# Reading a minibinder interface on a GntR-type protein

The binder covers a largely helical surface of an HTH gntR-type domain-containing protein from Actinomycetes. Here a hydrophobic patch of valine and leucine lies beside a glutamine and several positively charged lysines and arginines.

Target sequence: MIIYGPWVSIELDATRPKWRQVAEILRARIADGTYPPGSRIPAVVTLSAEFGIALVTAQKVTRALRDEGLIRTEIGMGSYVTGLPPR

Starting binder, 66 residues: GDEVVDILLAILERLMAADDEAEDEAIIQEIADVLPGAPDNAQEQLSRTYSPGFVGYLFYRFRQRQ

A model of the two together, with the target as the first chain:
């Protein structure tokens, strides 16, 4: 029911959990180098604004990526793509 | 004192497993019932596991009146 505004450009399928769909998008961004190894991914509040999703939904996204080993969290710094940055 | 933080962590882990927004809101309300009893450093402790922005939102939402 929450609307985050007309600037949400990414379609989400209402018949599937939003957090799973956003996680797929972020996995793709990691895989294609939009977020290179060692780089910081957007904070939970930024993901919430970008995708028009609740903060709890964005938290589920980052938790899923962390559980998969795709990101690591540095307390006080943010979440970072695992591995070495490309040269 | 840290038993309240352990209760909050358990509720938050259950929240992470939920796939339904109505279920999410019910679980968030359980957090609201527990937060007033949390020790002064609870926000810092929870932020070691969950995003500080999300934890900060929970404390702001439920530690302010309403």
């Amino acid at each position: 029911m929450i609307i985050y505004g007309p600037w949400v450009s990414i379609e989400l399928d209402a018949t599937r959990p939003k957090w799973r769909q956003v996680a797929e998008i972020l996995r793709a961004r990691i895989a294609d180098g939009t977020y290179p190894p060692g780089s910081r991914i957007p904070a939970v509040v930024t993901l919430s604004a970008e995708f028009g999703i609740a903060l709890v939904t964005a938290q589920k996204v980052t938790r899923a990526l962390r559980d998969e080993g795709l990101i690591r969290t540095e307390i006080g710094m943010g979440s970072y793509v695992t591995g070495l940055p490309p040269r | 004192g840290d038993e309240v933080v352990d209760i909050l962590l358990a509720i938050l882990e259950r929240l992470m497993a939920a796939d339904d927004e109505a279920e999410d809101e019910a679980i968030i309300q359980e957090i609201a019932d527990v937060l007033p009893g949390a020790p002064d450093n609870a926000q810092e402790q929870l932020s070691r596991t969950y995003s500080p922005g999300f934890v900060g939102y929970l404390f702001y939402r439920f530690r302010q009146r309403q």

All structures and binding outcomes here are predictions from computation, and none has been measured. Each variant makes replacements in the working design, the best binder so far.

## 1. Positions 13, 19 and 48

Problem: The replacements are E to M at position 13, D to E at position 19 and R to W at position 48. E13 forms a salt bridge with target R63, and R48 rests on target I75. D19, in a loop, touches target P17, hydrogen-bonds to W19 and pairs with R20. Is predicted binding unaffected?

Solution: No, it drops sharply, and the variant is discarded. No reliable bound arrangement emerges, so contacts cannot show which replacement is responsible.

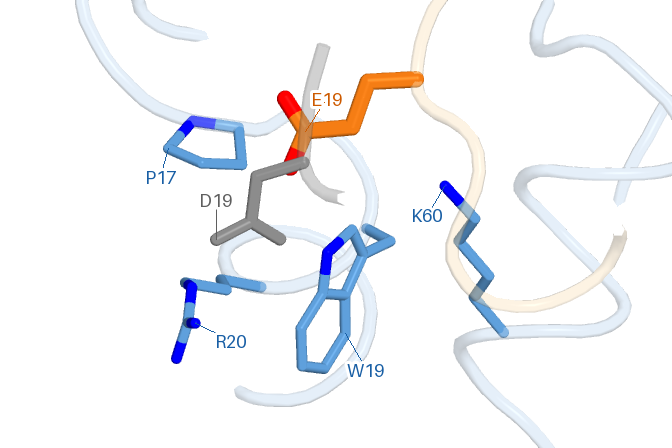
D to E at position 19, overlaid on the earlier pose, with the old side chain gray, the new one orange and target P17, W19, R20 and K60 blue. These views use one predicted model apiece and draw its polar contacts as dashes; the discussion ignores those that don't recur across predictions.

## 2. Positions 18 and 54

Problem: The backbone of loop residue A18 hydrogen-bonds to target K60, while F54 in helix 4 lies against target L55, V56 and Q59. What happens to affinity with A to W at position 18 and F to H at position 54?

Solution: Predicted affinity falls steeply, and the binder cannot be placed with confidence. Histidine may be too polar for the hydrophobic patch, or tryptophan may crowd the loop.

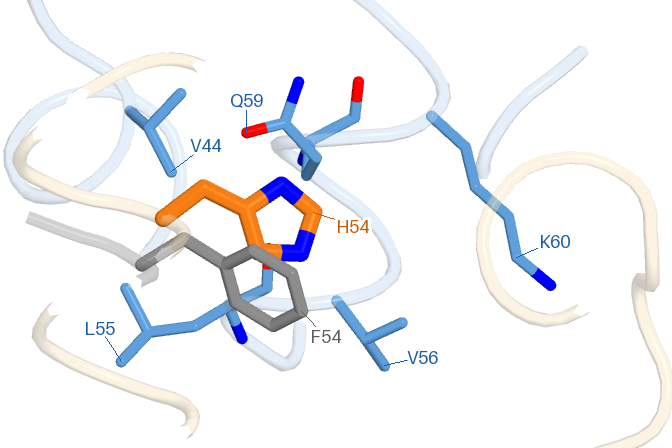
F to H at position 54, overlaid on the earlier pose, near target V44, L55, V56, Q59 and K60.

## 3. Positions 11, 51 and 57

Problem: This variant has I to L at position 11, S to A at position 51 and Y to E at position 57. I11 has no lasting target contact, S51 touches target V44 and makes a backbone hydrogen bond to Q59, and Y57 leans on target L55. Is the combination favourable?

Solution: It is predicted to be neutral, so the working design stays. The contacts persist, suggesting that neither the serine hydroxyl nor the tyrosine ring is essential.

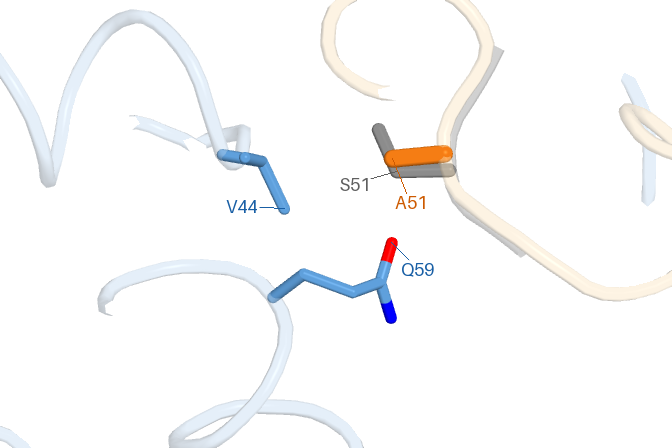
S to A at position 51, beside target V44 and Q59.

## 4. Positions 18 and 32

Problem: A18 bonds through its backbone to target K60, while A32 in helix 2 has no consistent target partner. What do A to S at position 18 and A to V at position 32 do to binding?

Solution: They strengthen predicted binding, and both enter the working design. S18 keeps the backbone bond, V32 stays off the target, and binder L15 loses its backbone bond to target K60. These contacts do not explain the gain.

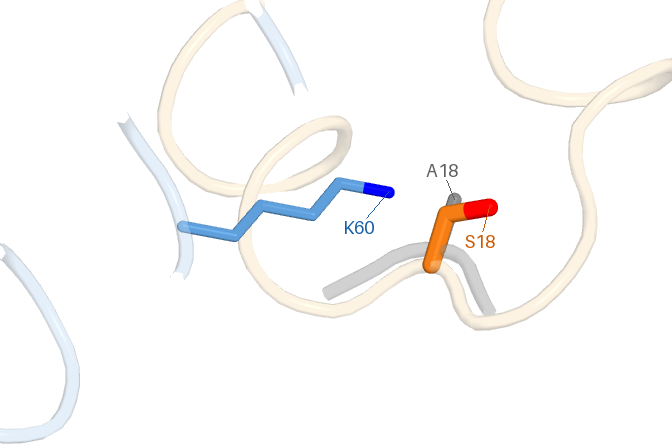
A to S at position 18, beside target K60.

## 5. Positions 13, 24 and 50

Problem: E13 and D24 form salt bridges with target R63 and K60 respectively, and loop residue Y50 rests on target Q59. Would E to W at position 13, D to N at position 24 and Y to F at position 50 leave binding unaffected?

Solution: No, modelled binding drops heavily, with no dependable complex. Removing acids that face a positive surface is a plausible cause.

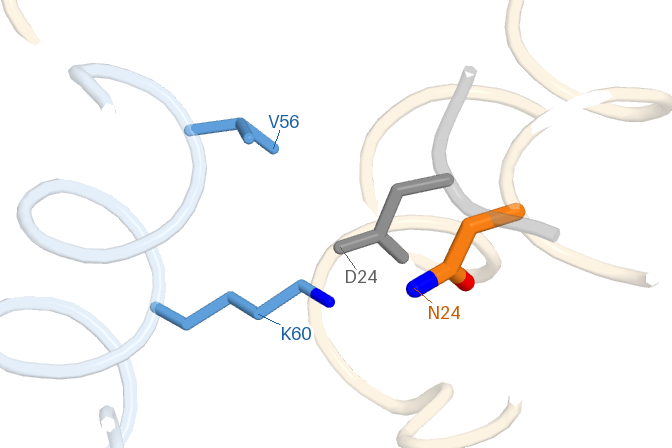
D to N at position 24, overlaid on the earlier pose, near target V56 and K60.

## 6. Positions 16, 18 and 21

Problem: M16 in helix 1 lies across target Q59, K60 and R63. The S18 backbone bonds to target K60, and E21 pairs with target K18. How does affinity respond to M to H at position 16, S to A at position 18 and E to D at position 21?

Solution: Computed affinity falls a long way, and the binder's placement becomes uncertain. Alanine 18 sat in a defined complex in the starting design, so suspicion falls on histidine, which lacks methionine's flexibility, or on the shorter reach of aspartate.

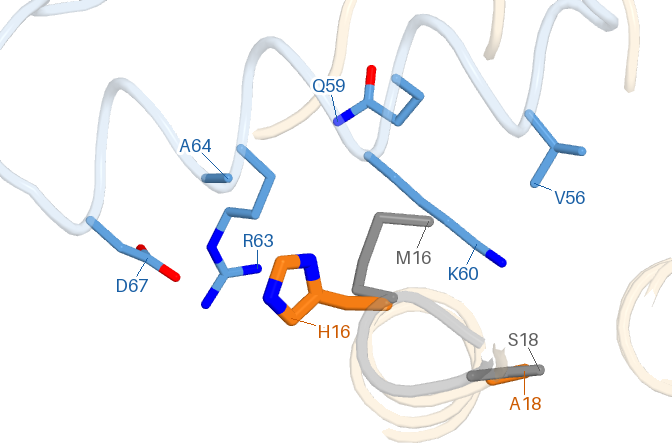
M to H at position 16 and S to A at position 18, with target residues including Q59, K60 and R63.

## 7. Positions 19 and 57

Problem: D19 engages target P17, W19 and R20, while Y57 in helix 4 touches target L55. Could you say whether D to N at position 19 with Y to I at position 57 is favourable?

Solution: No, it is predicted to be unfavourable. I57 still touches target L55. N19 keeps the hydrogen bond to target W19 but loses P17 and the R20 salt bridge, and binder T49 loses its backbone bond to target R66. Since position 57 has already tolerated glutamate, the missing charge at 19 is the likelier cause.

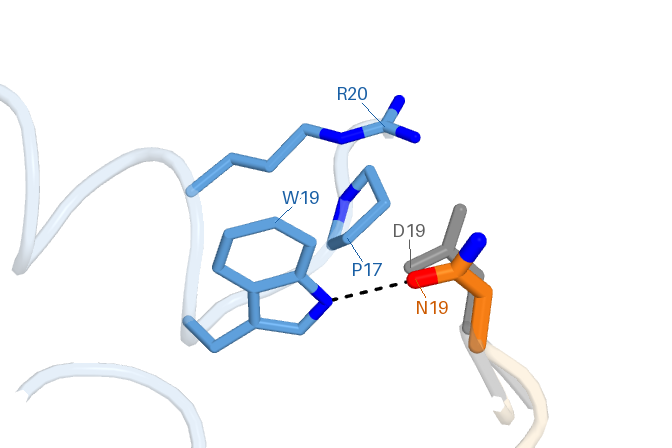
D to N at position 19, with target P17, W19 and R20.

## 8. Positions 50 and 51

Problem: In the loop before helix 4, Y50 rests on target Q59, while S51 touches target V44 and bonds through its backbone to Q59. What do Y to M at position 50 and S to V at position 51 do to binding?

Solution: They greatly weaken predicted binding. M50 finds no stable partner, and V51 merely touches target Q59. Binder R48 leaves target I75, although binder L15 regains its backbone bond to target K60. Losing the ring or adding a branched side chain may unseat the loop.

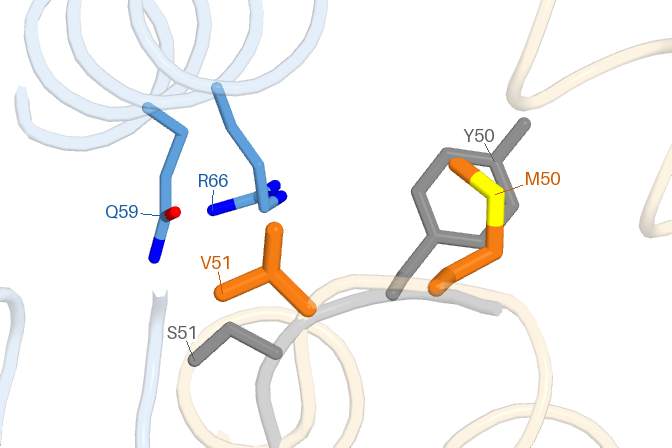
Y to M at position 50 and S to V at position 51, with the old binder overlaid on the new pose, near target Q59 and R66.

## 9. Positions 16, 21 and 50

Problem: M16 covers target Q59, K60 and R63, E21 pairs with target K18, and Y50 meets target Q59. Is binding unchanged by M to E at position 16, E to Y at position 21 and Y to F at position 50?

Solution: No, it is expected to drop severely, and no convincing complex forms. An acid at 16 may be a poor substitute for nonpolar packing even among positive neighbours, though the other replacements could also be responsible.

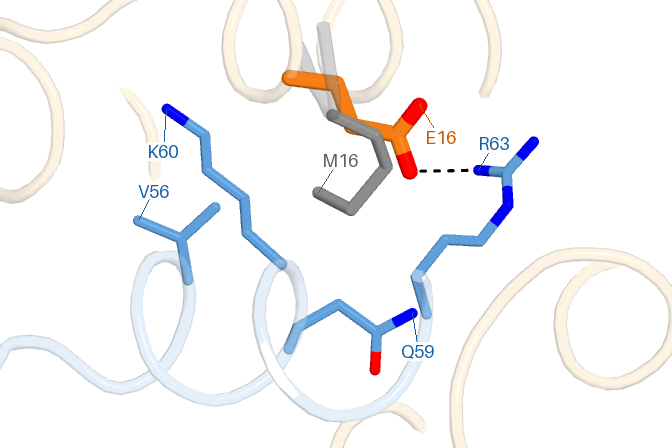
M to E at position 16, with target V56, Q59, K60 and R63.

## 10. Positions 49 and 50

Problem: T49 in helix 3 makes a backbone hydrogen bond to target R66, and Y50 lies against target Q59. What happens to affinity with T to Q at position 49 and Y to D at position 50?

Solution: Predicted affinity falls sharply. D50 hydrogen-bonds to target Q59 and forms salt bridges with R63 and R66, and binder E21 gains packing against target K18. However, Q49 disengages, binder R48 loses target I75, and binder S51 loses target V44 and Q59. The new charge pairs apparently cannot make up for the disturbed segment around them.

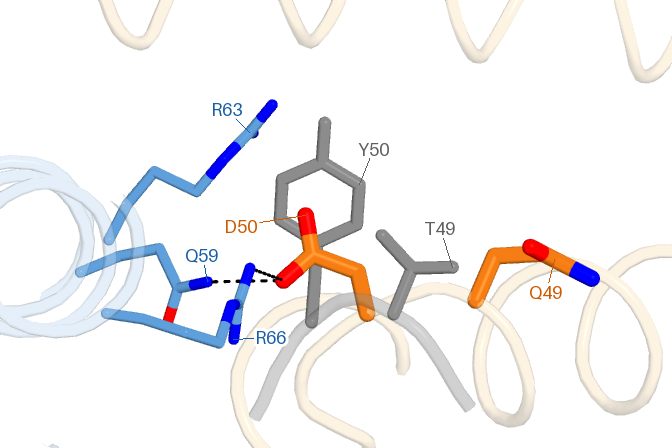
T to Q at position 49 and Y to D at position 50, with target Q59, R63 and R66.

## 11. Positions 16, 19 and 51

Problem: M16 contacts target Q59, K60 and R63, D19 contacts target P17, W19 and R20, and S51 contacts target V44 and Q59. Are M to Q at position 16, D to M at position 19 and S to V at position 51 favourable together?

Solution: No, the prediction is strongly unfavourable, with no trustworthy bound structure. Poorer packing, a lost charge and a crowded loop could each contribute.

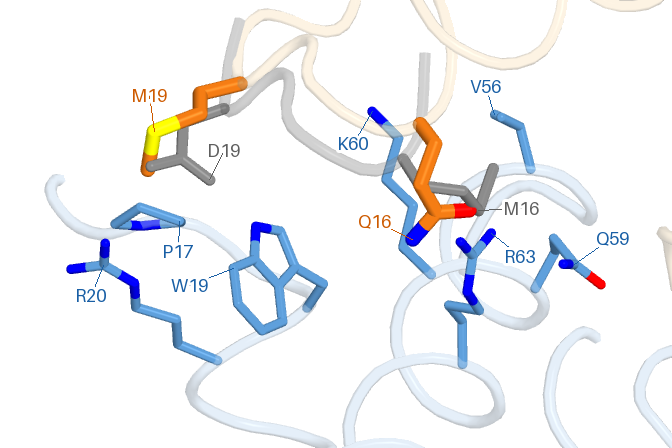
M to Q at position 16 and D to M at position 19, with target residues including W19, R20, Q59, K60 and R63.

## 12. Positions 37 and 53

Problem: G37 in helix 2 has no regular target contact, and G53 in helix 4 only grazes target V45 and L55. What do G to A at position 37 and G to E at position 53 do to binding?

Solution: Nothing notable. Predicted binding holds steady, and neither replacement is kept. E53 now rests against target V45, but that contact seems to add little.

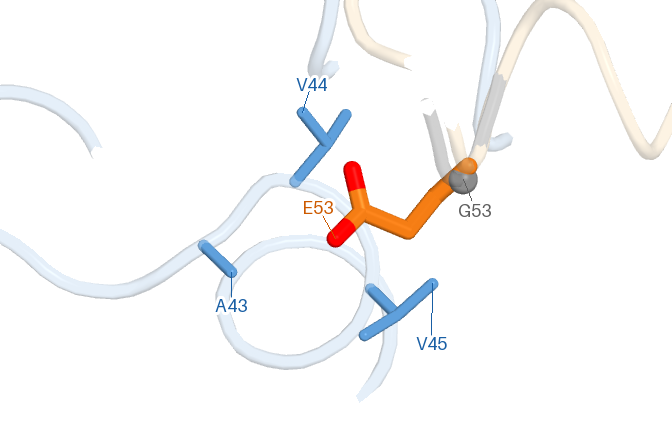
G to E at position 53, with target A43, V44 and V45.

## 13. Positions 28, 48 and 54

Problem: I28 in helix 2 touches target V56, R48 touches target I75, and F54 covers target L55, V56 and Q59. Would I to L at position 28, R to P at position 48 and F to L at position 54 leave binding as it is?

Solution: No, computed binding drops greatly, and the docking is unresolved. Proline may disrupt helix 3, and the leucines, though hydrophobic, may fit the patch less closely.

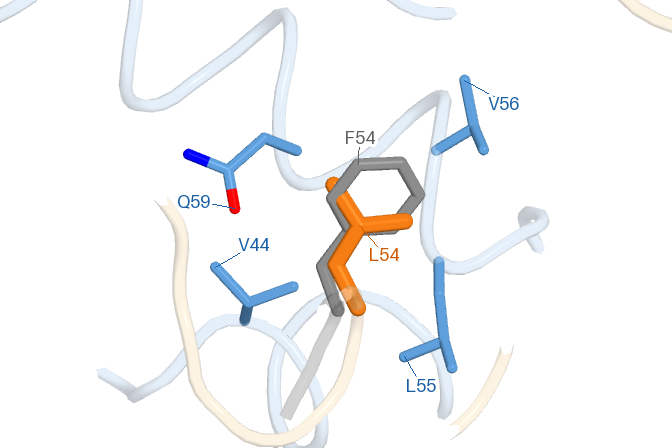
F to L at position 54, with target V44, L55, V56 and Q59.

## 14. Positions 48 and 53

Problem: R48 leans on target I75, and G53 brushes target V45 and L55. What becomes of affinity with R to W at position 48 and G to F at position 53?

Solution: Modelled affinity falls steeply, leaving no well-defined complex. Tryptophan 48 also appears in the first variant, which makes it a suspect, but the bulk of phenylalanine 53 cannot be excluded.

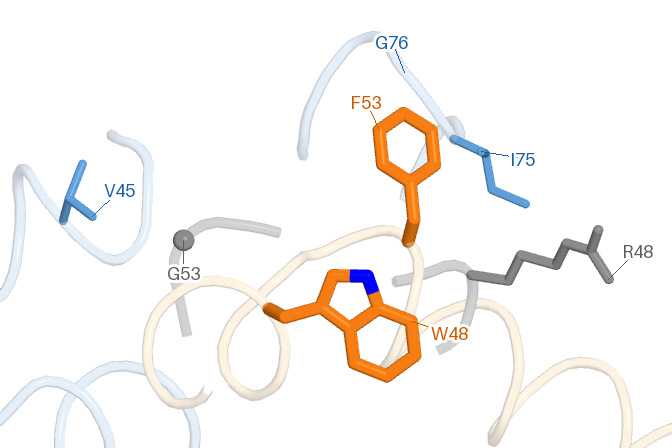
R to W at position 48 and G to F at position 53, overlaid on the earlier pose, near target V45, I75 and G76.

## 15. Positions 44, 49 and 53

Problem: E44 in helix 3 has no persistent target contact, the T49 backbone bonds to target R66, and G53 skims target V45 and L55. Are E to R at position 44, T to H at position 49 and G to A at position 53 favourable?

Solution: Yes, they are predicted to be favourable, and all three join the working design. Their contacts are unchanged and do not account for the gain. Alanine may steady helix 4 better than glycine, but its effect is not isolated.

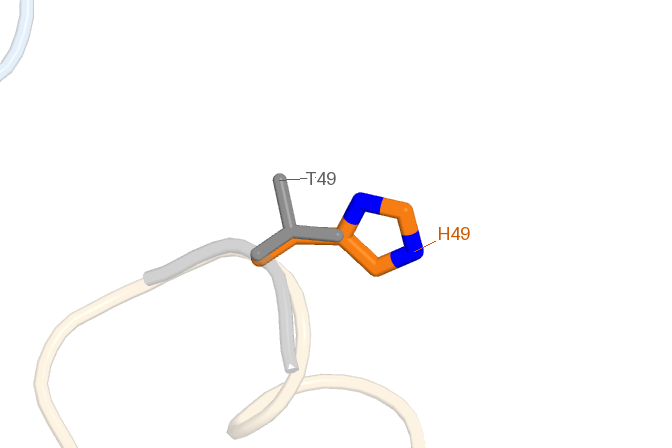
T to H at position 49, with no target residue near enough to draw.

## 16. Positions 13 and 21

Problem: E13 in helix 1 forms a salt bridge with target R63, as E21 in helix 2 does with target K18. What do E to W at position 13 and E to Y at position 21 do to binding?

Solution: They weaken predicted binding by a wide margin. W13 hardly reaches target R63, while Y21 lies against target K18 and hydrogen-bonds to its backbone. These contacts seem a poor exchange for the salt bridges.

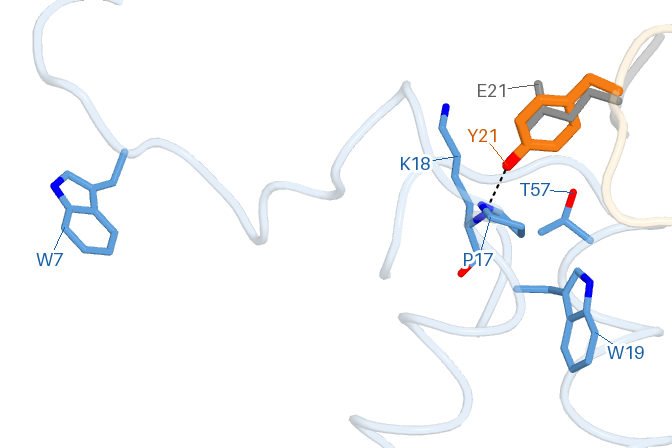
E to Y at position 21, with target residues including P17, K18 and W19.

## 17. Positions 28 and 48

Problem: I28 sits against target V56, and R48 against target I75. Is it true that I to W at position 28 and R to F at position 48 leave binding unaffected?

Solution: No, predicted binding drops drastically, and the binder has no reliable placement. Tryptophan may be too large beside target V56, or position 48 may need arginine's flexible chain.

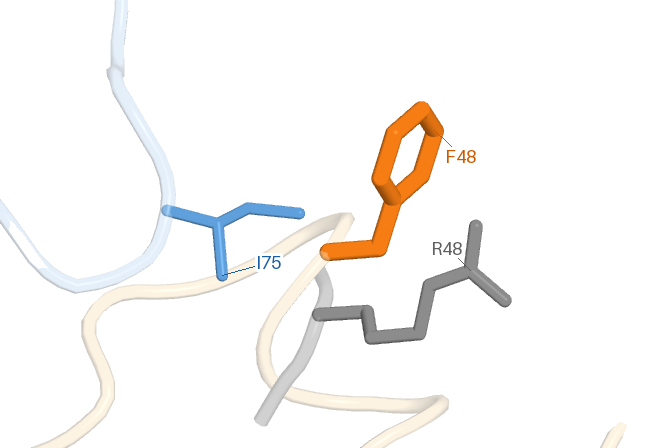
R to F at position 48, beside target I75.

## 18. Positions 1, 35 and 51

Problem: G1 at the chain's start and L35 in helix 2 make no sustained target contact, while S51 meets target V44 and Q59. What happens to affinity with G to M at position 1, L to I at position 35 and S to A at position 51?

Solution: Predicted affinity holds steady, and the working design stays. A51 again keeps the packing and the backbone bond, suggesting that small size matters more here than a hydroxyl.

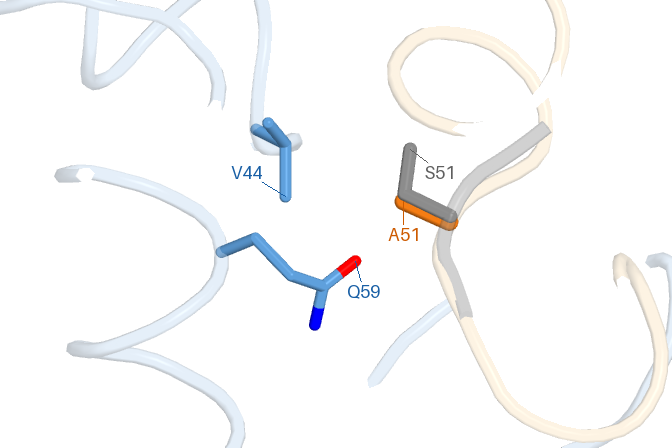
S to A at position 51, with target V44 and Q59.

## What this target wants from a binder

The best design is variant 15, predicted to bind far better than the start, with a confidently modelled interface. It carries A to S at position 18, A to V at position 32, E to R at position 44, T to H at position 49 and G to A at position 53.

Final sequence: GDEVVDILLAILERLMASDDEAEDEAIIQEIVDVLPGAPDNAQRQLSRHYSPAFVGYLFYRFRQRQ

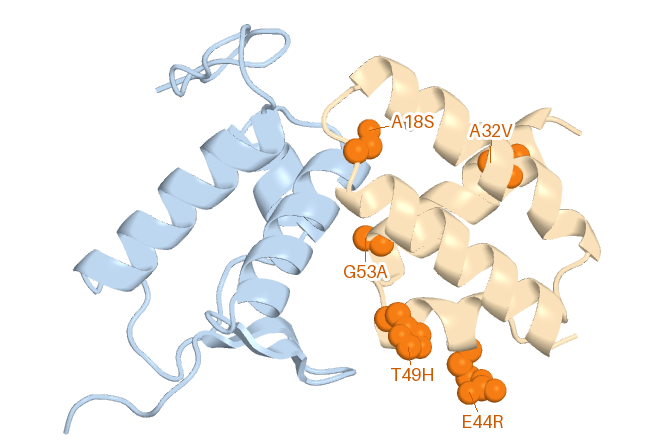
The final complex, with the target pale blue, the binder pale orange and side chains that differ from the start as orange spheres.

The predictions favour acids facing the target's positive residues: binder E13, D19, E21 and D24 pair with target R63, R20, K18 and K60 respectively. They also favour well-fitted nonpolar packing, with M16 across target Q59, K60 and R63, F54 on target L55, V56 and Q59, and L15 and I28 on target V56.

Around the loop before helix 4, they favour R48 against target I75, a backbone bond from position 49 to target R66, and a small serine or alanine at 51. In the final model, Y50 rests on target Q59 and hydrogen-bonds to R63, while the S18 backbone bonds to target W19 and K60. Position 57 appears more permissive.

Variants that remove the acids, put polar residues at 16 or 54, place aromatic rings at 18, 28, 48 or 53, or replace Y50 all fare worse in prediction, although grouped replacements leave individual blame uncertain. The predicted gains come from changes at backbone-bonding and peripheral positions that leave the salt bridges and central packing intact.